A binder at this site on the bacterial ribonuclease VapC has to cover helices and an adjoining loop, where charged side chains sit among small polar and hydrophobic ones. The problem is how to bury nonpolar surface while giving charges and exposed backbone suitable partners. All structures and outcomes here come from computational prediction, so real binding may differ.

Target: MLVDTDILIDYLRGNSHAVHYLETNVNLISISSVTVAELFQGVREGEERTRLSTTLSAFTVLPLTEEIAQTAGLYRRDFRSSIGCGLADCMIAATASHHNLELVTLNAKHFGMLPNVTIPYSKG

Starting nanobody: DVQLVESGGGVVQPGGSLRLSCVASGYTGSAFLMGWYRQAPGKEREKVAHIFRLGGIEYADSAKGRFTISRDESKNTVYLQMNSLRPEDTAAYYCRALYIELSKDYWGQGTLVTVSS

Co-folded model of the target and the binder:
């Protein structure tokens, strides 16, 4: 499965639903390189950065290849008006499509172009 | 400081079994993740299995159906039961423990597994 950025943010904040979902999962947990960038853009230097790096080392990071980037651009072109997905969401969607992975996210409305999307818990 | 001590490696014939053990000491908290990696001569180290502290499990494709990872929190120990061993399983096997609360990733010294007739 490919795990979206919002779930990892919840995990890093200690959200009990995110912790339970990720720490009991029986499937390979992958994340996009775009998610790595989104998490690091807000990190404070020092202990916070080290903790983020350590946490992410538990997961498989999938690269943003030229082929995935092309697909993401076409998703943005074709679905921006109907779904309202940003380019980052399109890159995550294209990564899931390229690897034939279930996408796990709290924000499924931005991923209507994908056939296999799961919302693991509600934001409450 | 956390120390990981592996045991259970050895020489076995093809089709045989081994059980690897790894004991973590030096910290009272639970590792977020424990796991086994292996490195054959001339190859890069690769994941064999991970077990998360709430029981989630990941296997490499090469390990599925033959290897079983388990964890005993009361003993701070992770195990790898290896069945139906093949010559291509020959490698040094390394224990890993990742502690988010310490922001640290620890590795054992490795235990050698040799599968040959």
């Amino acid at each position: 499965m490919l795990v979206d950025t919002d779930i990892l943010i919840d995990y890093l904040r200690g959200n009990s639903h995110a912790v339970h979902y990720l720490e009991t999962n029986v499937n390979l947990i992958s994340i996009s390189s775009v998610t790595v960038a989104e998490l690091f853009q807000g990190v404070r230097e020092g202990e916070e950065r080290t903790r983020l790096s350590t946490t992410l080392s538990a997961f498989t990071v999938l690269p943003l290849t030229e082929e995935i980037a092309q697909t993401a651009g076409l998703y943005r072109r074709d679905f921006r008006s109907s779904i309202g997905c940003g380019l980052a969401d399109c890159m995550i969607a294209a990564t899931a499509s390229h690897h034939n992975l279930e996408l796990v996210t709290l924000n499924a409305k931005h991923f209507g172009m994908l056939p296999n999307v799961t919302i693991p818990y509600s934001k409450g | 400081d956390v120390q990981l001590v592996e045991s259970g490696g050895g020489v076995v014939q093809p089709g045989g079994s081994l059980r690897l053990s790894c004991v973590a000491s030096g910290y009272t908290g639970s590792a977020f993740l424990m796991g086994w990696y292996r490195q054959a001569p001339g190859k890069e180290r690769e994941k064999v299995a991970h077990i998360f502290r709430l029981g989630g499990i990941e296997y490499a494709d090469s390990a599925k159906g033959r290897f079983t990872i388990s964890r005993d929190e009361s003993k701070n120990t992770v195990y790898l039961q290896m069945n139906s061993l093949r010559p291509e399983d020959t490698a040094a096997y390394y224990c890993r423990a990742l502690y988010i609360e310490l922001s640290k990733d620890y590795w054992g010294q490795g235990t050698l597994v040799t599968v040959s007739s």

Numbering is sequential along each chain, not an antibody scheme. Mutations are always in the binder, and each candidate is built on and compared with the incumbent, the best design so far.

The first candidate is S103G in CDR3, where serine rests against target T50 and R51 and its backbone hydrogen-bonds to target T54. The modelled interface deteriorates. Glycine keeps the hydrogen bond but loses the packing, which suggests that a side chain is useful here.

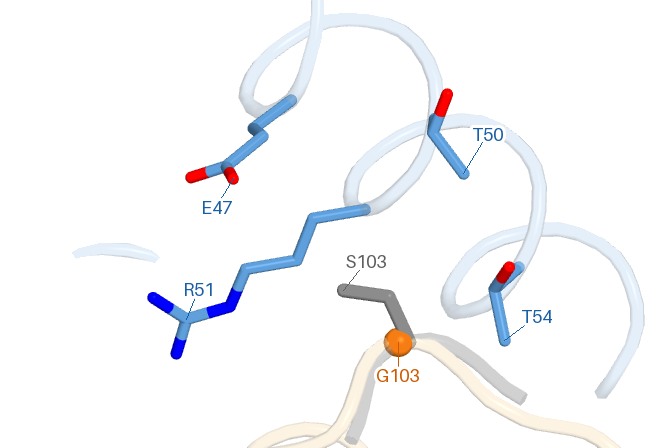
S103G near target E47, T50, R51 and T54, with the old side chain in gray, the new in orange and target residues in blue. Here and below, any dashes link polar atoms that lie close in one sampled model; the discussion ignores those that don't recur across predictions.

E58Y replaces a CDR2 glutamate that lies against target L28 and hydrogen-bonds to the backbone of target I29. The modelled interface is essentially unchanged, so the incumbent stays. Tyrosine keeps the L28 contact without the hydrogen bond, while binder F52 gains target I29 and binder L33 loses target A58. These exchanges may simply cancel.

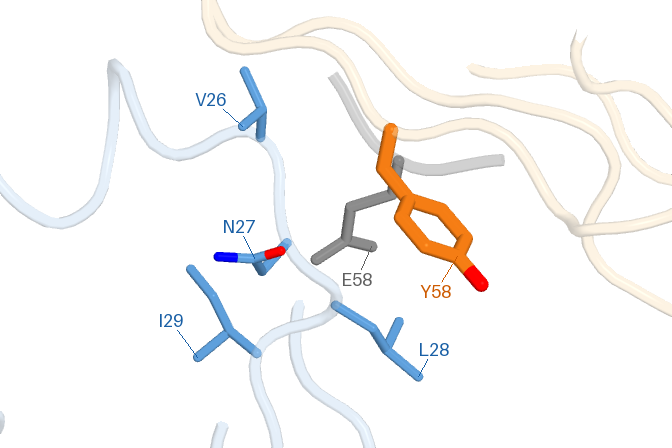
E58Y beside target V26, N27, L28 and I29.

Next comes F52V+G56L+L98S. In CDR2, F52 touches target E23 and G56 makes a backbone-to-backbone hydrogen bond with it, while L98 in CDR3 covers target T54, S57 and A58. The modelled interface deteriorates sharply, and no reliable pose emerges. Shrinking two hydrophobic residues and enlarging a glycine could each hurt, but their effects cannot be separated.

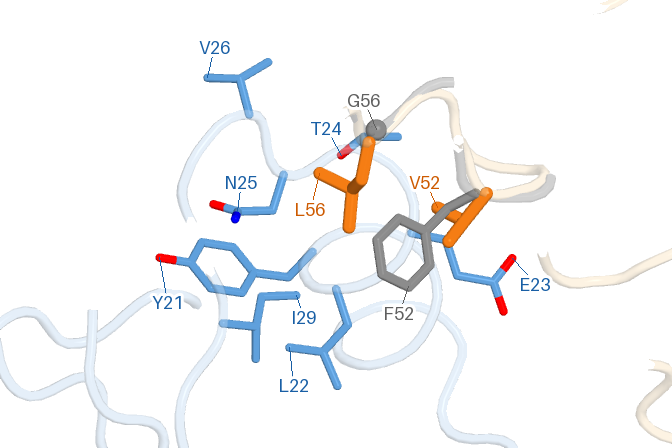
G56L and F52V overlaid on the earlier pose, near target L22, E23, N25 and I29.

F32W enlarges a CDR1 ring that sits against target Y11, E23 and A58. This causes a large deterioration in the modelled interface. The binder has no dependable placement, plausibly because the indole is too bulky for the space between those residues.

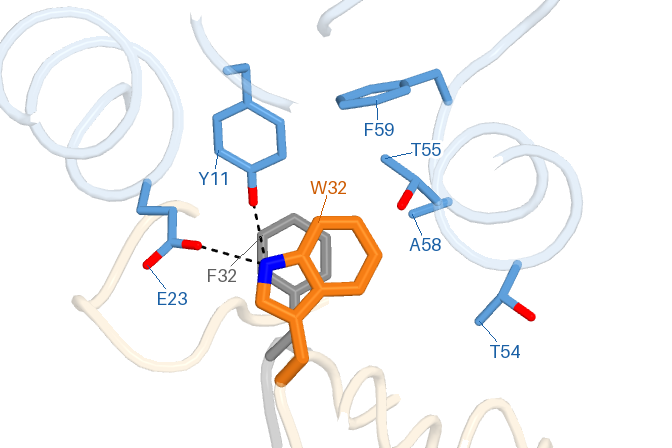
F32W among target Y11, E23, T55 and A58.

R53Y+R96Y exchanges two arginines: R53 in CDR2 forms a salt bridge with target E23, and R96 in CDR3 hydrogen-bonds to the side chain and backbone of target S57. The modelled interface deteriorates badly, leaving the pose uncertain. Tyrosine offers neither arginine's charge nor its spread of hydrogen-bond donors, and either substitution could be responsible.

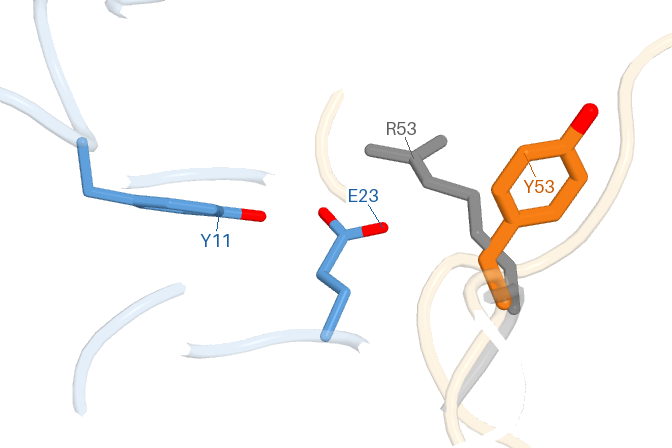
R53Y overlaid on the earlier pose, beside target Y11 and E23.

R53H+L98H changes that same partner of target E23, along with the leucine over target T54, S57 and A58. A steep deterioration of the modelled interface follows, with no settled pose. Histidine is shorter than arginine and mostly neutral, and it is more polar than leucine, so it may suit neither position.

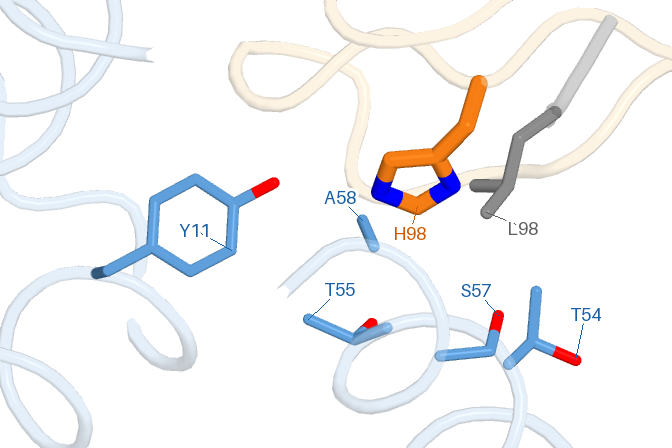
L98H near target T54, T55, S57 and A58.

E58Y+L98I+S103G alters the glutamate at target L28 and I29, the leucine over target T54, S57 and A58, and the serine against target T50 and R51. The modelled interface improves, making this the incumbent. Y58 lies on target L28, I98 touches only target A58, and G103 retains the backbone bond to target T54. Binder F52 and L54 gain target I29 and V19 respectively, while binder L33 loses target A58. Since E58Y alone is neutral and S103G alone is harmful, the benefit may come from L98I or from the combination settling differently.

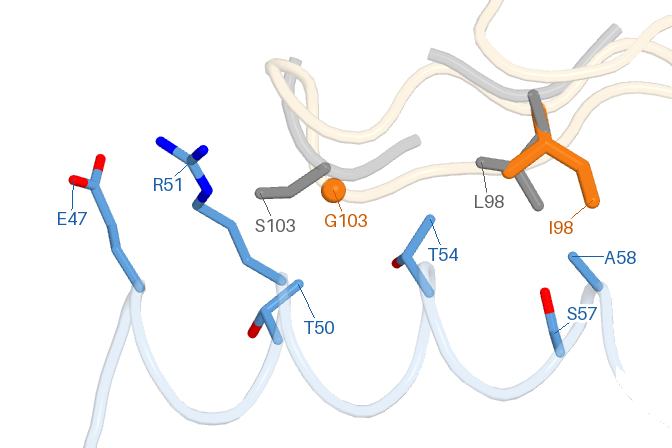
L98I and S103G along target T50, R51, T54, S57 and A58.

F32L returns to the phenylalanine contacting target Y11, E23 and A58. Here the modelled interface improves, and the mutation is carried forward. Leucine keeps only the E23 contact, but neighbouring binder L33 regains target A58. Taken with the tryptophan result, this suggests a tight space where a smaller side chain lets CDR1 seat better.

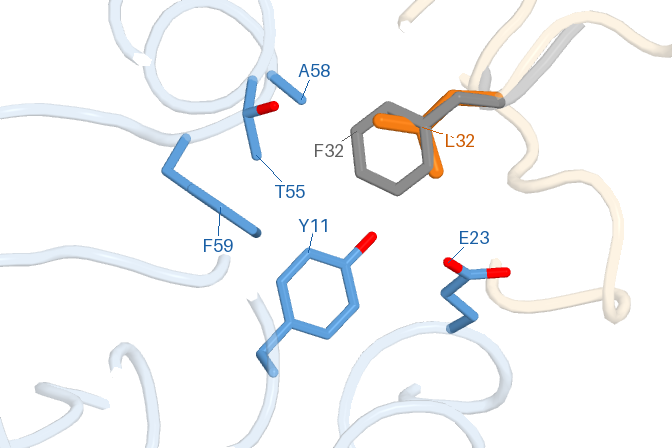
F32L among target Y11, E23, T55 and A58.

L33M+G56S+R96Y touches all three CDRs: L33 rests on target A58, G56 bonds to the backbone of target E23, and R96 hydrogen-bonds to target S57. The modelled interface deteriorates heavily. The binder adopts a different pose, with M33 on target T54, S56 touching target A58 and bonding to its backbone, and Y96 on target T50 and T54. The new contacts apparently fail to make up for the original register.

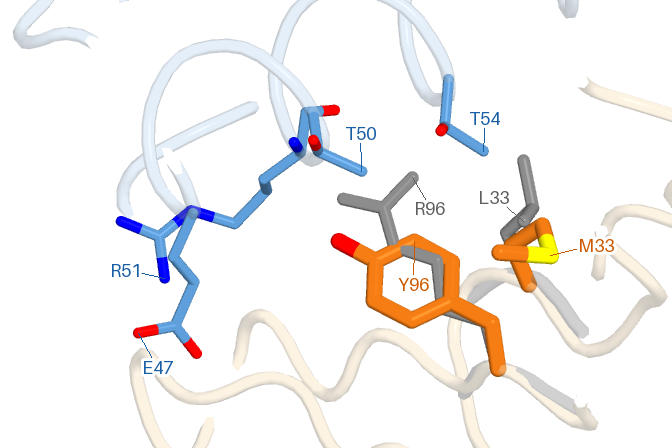
R96Y and L33M near target E47, T50, R51 and T54, with the old binder laid onto the new pose.

G56D changes only the glycine that pairs with the backbone of target E23. The modelled interface deteriorates severely, and no pose can be trusted. Any side chain may crowd this close backbone approach, and a carboxylate near the target's glutamate could add repulsion.

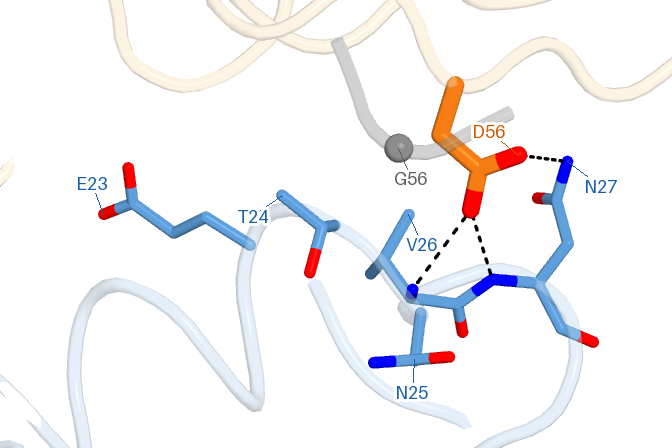
G56D beside target E23, T24, N25, V26 and N27.

In A31P+I57T+I98L, CDR1's A31 has no consistent target contact, CDR2's I57 makes a backbone hydrogen bond with target N25, and I98 touches target A58. The modelled interface holds roughly steady, and the incumbent is retained. P31 also lacks a consistent contact, T57 only grazes target N25, V26 and N27, and L98 reaches target T54 as well as A58. Either leucine or isoleucine seems workable at 98, though offsetting effects are possible.

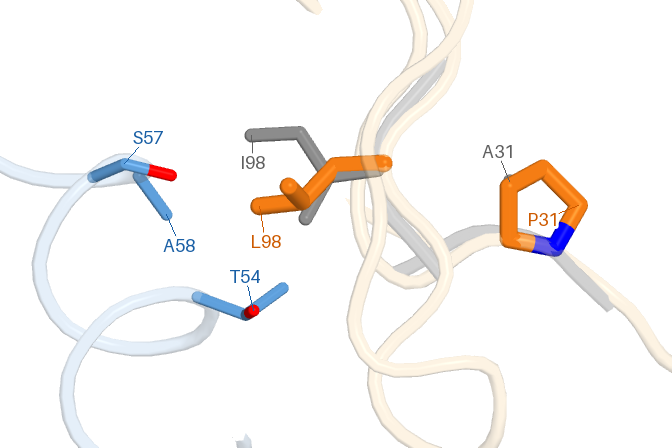
I98L and A31P, with target T54, S57 and A58.

R96N shortens the arginine that hydrogen-bonds to target S57. The modelled interface deteriorates. Asparagine makes no lasting contact with the target, probably because its amide cannot span the gap. Being polar does not appear to be enough at this position.

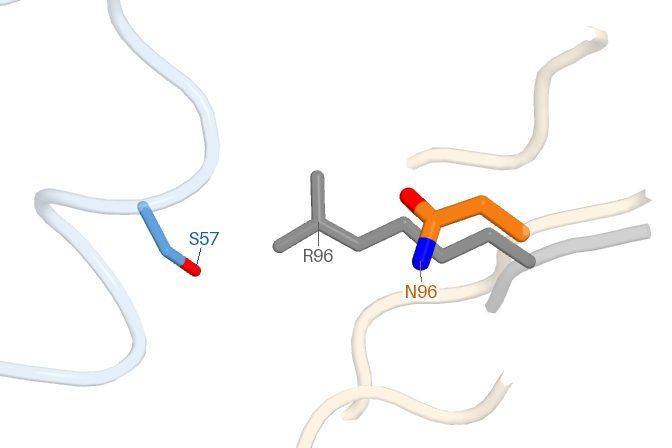
R96N with target S57.

F52V+Y58W changes two CDR2 aromatics: F52 now spans target E23, I29 and A58, and Y58 lies on target L28. The result is a major deterioration of the modelled interface. V52 just brushes target E23, and W58 just brushes target N27. Binder L54 picks up target T24, but binder I57 loses its backbone bond to target N25. CDR2 seems to lose its seating, whether from the smaller valine, the larger tryptophan or both.

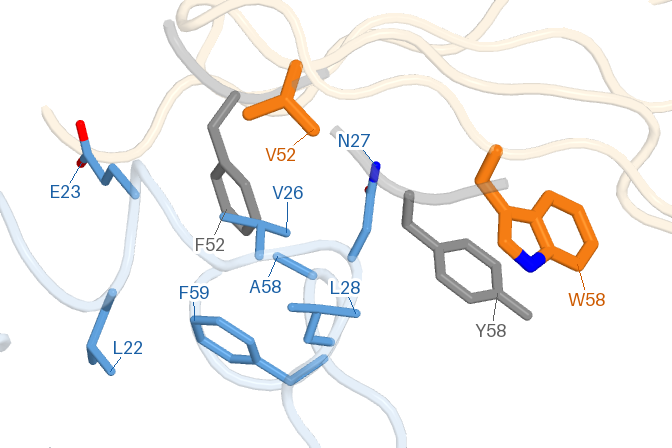
F52V and Y58W near target E23, N27, L28 and A58.

L54G+Y58N+I100L involves CDR2's L54 on target V19 and E23, Y58 on target L28, and CDR3's I100, which lightly touches target Y11, R51, T54 and T55. The modelled interface deteriorates drastically, with no credible pose. Stripping nonpolar surface from CDR2 is a plausible cause, although I100L cannot be cleared.

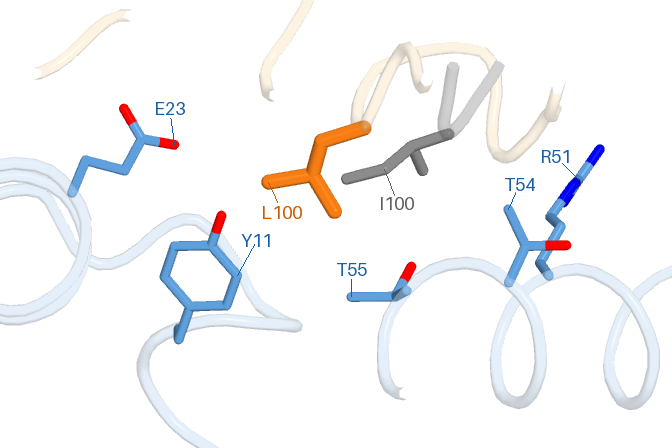
I100L near target Y11, R51, T54 and T55.

G56H+I57N+I100D replaces the residues whose backbones bond to target E23 and N25, plus the isoleucine grazing target Y11, R51, T54 and T55. The modelled interface deteriorates by a wide margin. H56 keeps the E23 bond, spreads over target E23 through N27 and I29, and bonds to the backbones of N25 and N27. N57 only skims target N25 and V26, and D100 makes a backbone hydrogen bond with target R51. Binder L32 moves from target E23 to T55, and binder F52 and L54 gain target F59 and T24. The added contacts do not explain the result, though they may reflect a strained fit around histidine.

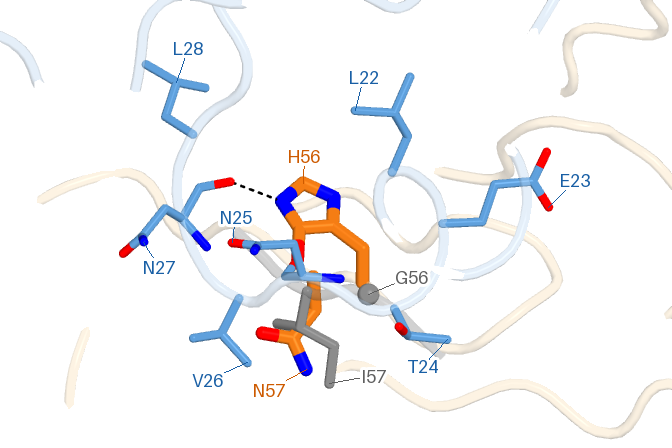
G56H and I57N along target L22 through L28.

R53G+R96N removes the salt bridge to target E23 and the arginine reaching target S57. The modelled interface deteriorates greatly, and the pose is unresolved. R96N alone does less damage, so losing R53 probably adds to it, through the missing charge pair or a more flexible CDR2.

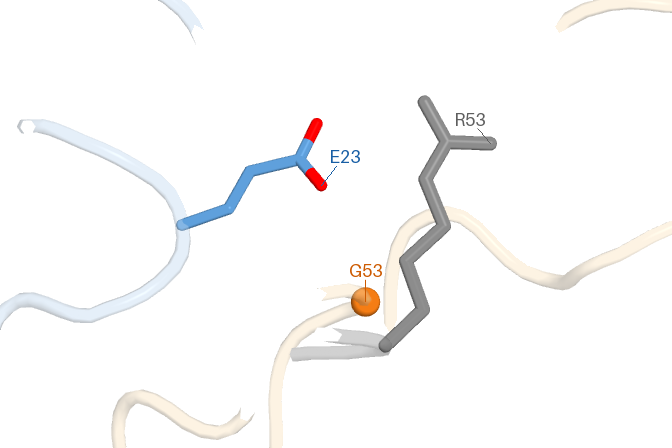
R53G overlaid on the earlier pose, beside target E23.

G55N+G103L replaces two glycines: G55 in CDR2 is in faint contact with target E23, and G103 bonds through its backbone to target T54. The modelled interface improves, and this candidate becomes the incumbent. N55 still only grazes E23. L103 keeps the T54 bond and lies against target E47 and R51, while binder I100 firms up on T54. Leucine covering the aliphatic stems of those charged residues is the likelier explanation, consistent with the cost of S103G, but neither mutation is tested alone.

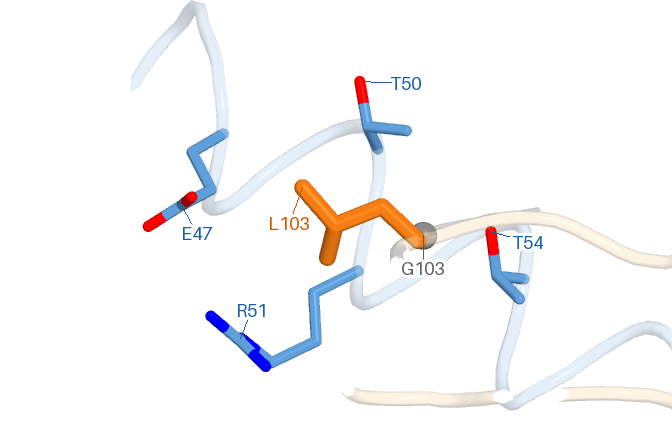
G103L beside target E47, T50, R51 and T54.

That design is the best overall. It carries F32L+G55N+E58Y+L98I+S103L relative to the start, and its modelled interface is greatly improved and confidently predicted.

Final nanobody: DVQLVESGGGVVQPGGSLRLSCVASGYTGSALLMGWYRQAPGKEREKVAHIFRLNGIYYADSAKGRFTISRDESKNTVYLQMNSLRPEDTAAYYCRAIYIELLKDYWGQGTLVTVSS

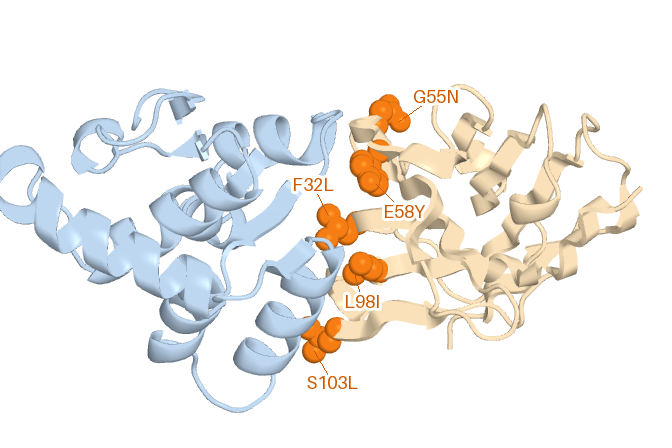
The final complex, with the target in pale blue, the binder in pale orange and side chains that differ from the start as orange spheres.

The predictions favor a binder that surrounds target E23, with arginine at 53 for the salt bridge, glycine at 56 for the backbone hydrogen bond, and hydrophobic support from L32, F52 and L54. Tyrosine or glutamate at 58 can cover target L28. Across the helical face, they favor the long reach of R96 to target S57 and aliphatic side chains: L33 and isoleucine or leucine at 98 on target A58, I100 on target R51, T54 and T55, and L103 on target E47 and R51.

The clearest things to avoid, as modelled, are tryptophan at 32, aspartate at 56 and a short amide at 96. Other side chains at 56, replacements for R53, smaller residues at 52 or 54 and polar ones at 98 also look unfavorable, though that evidence comes only from combined mutations.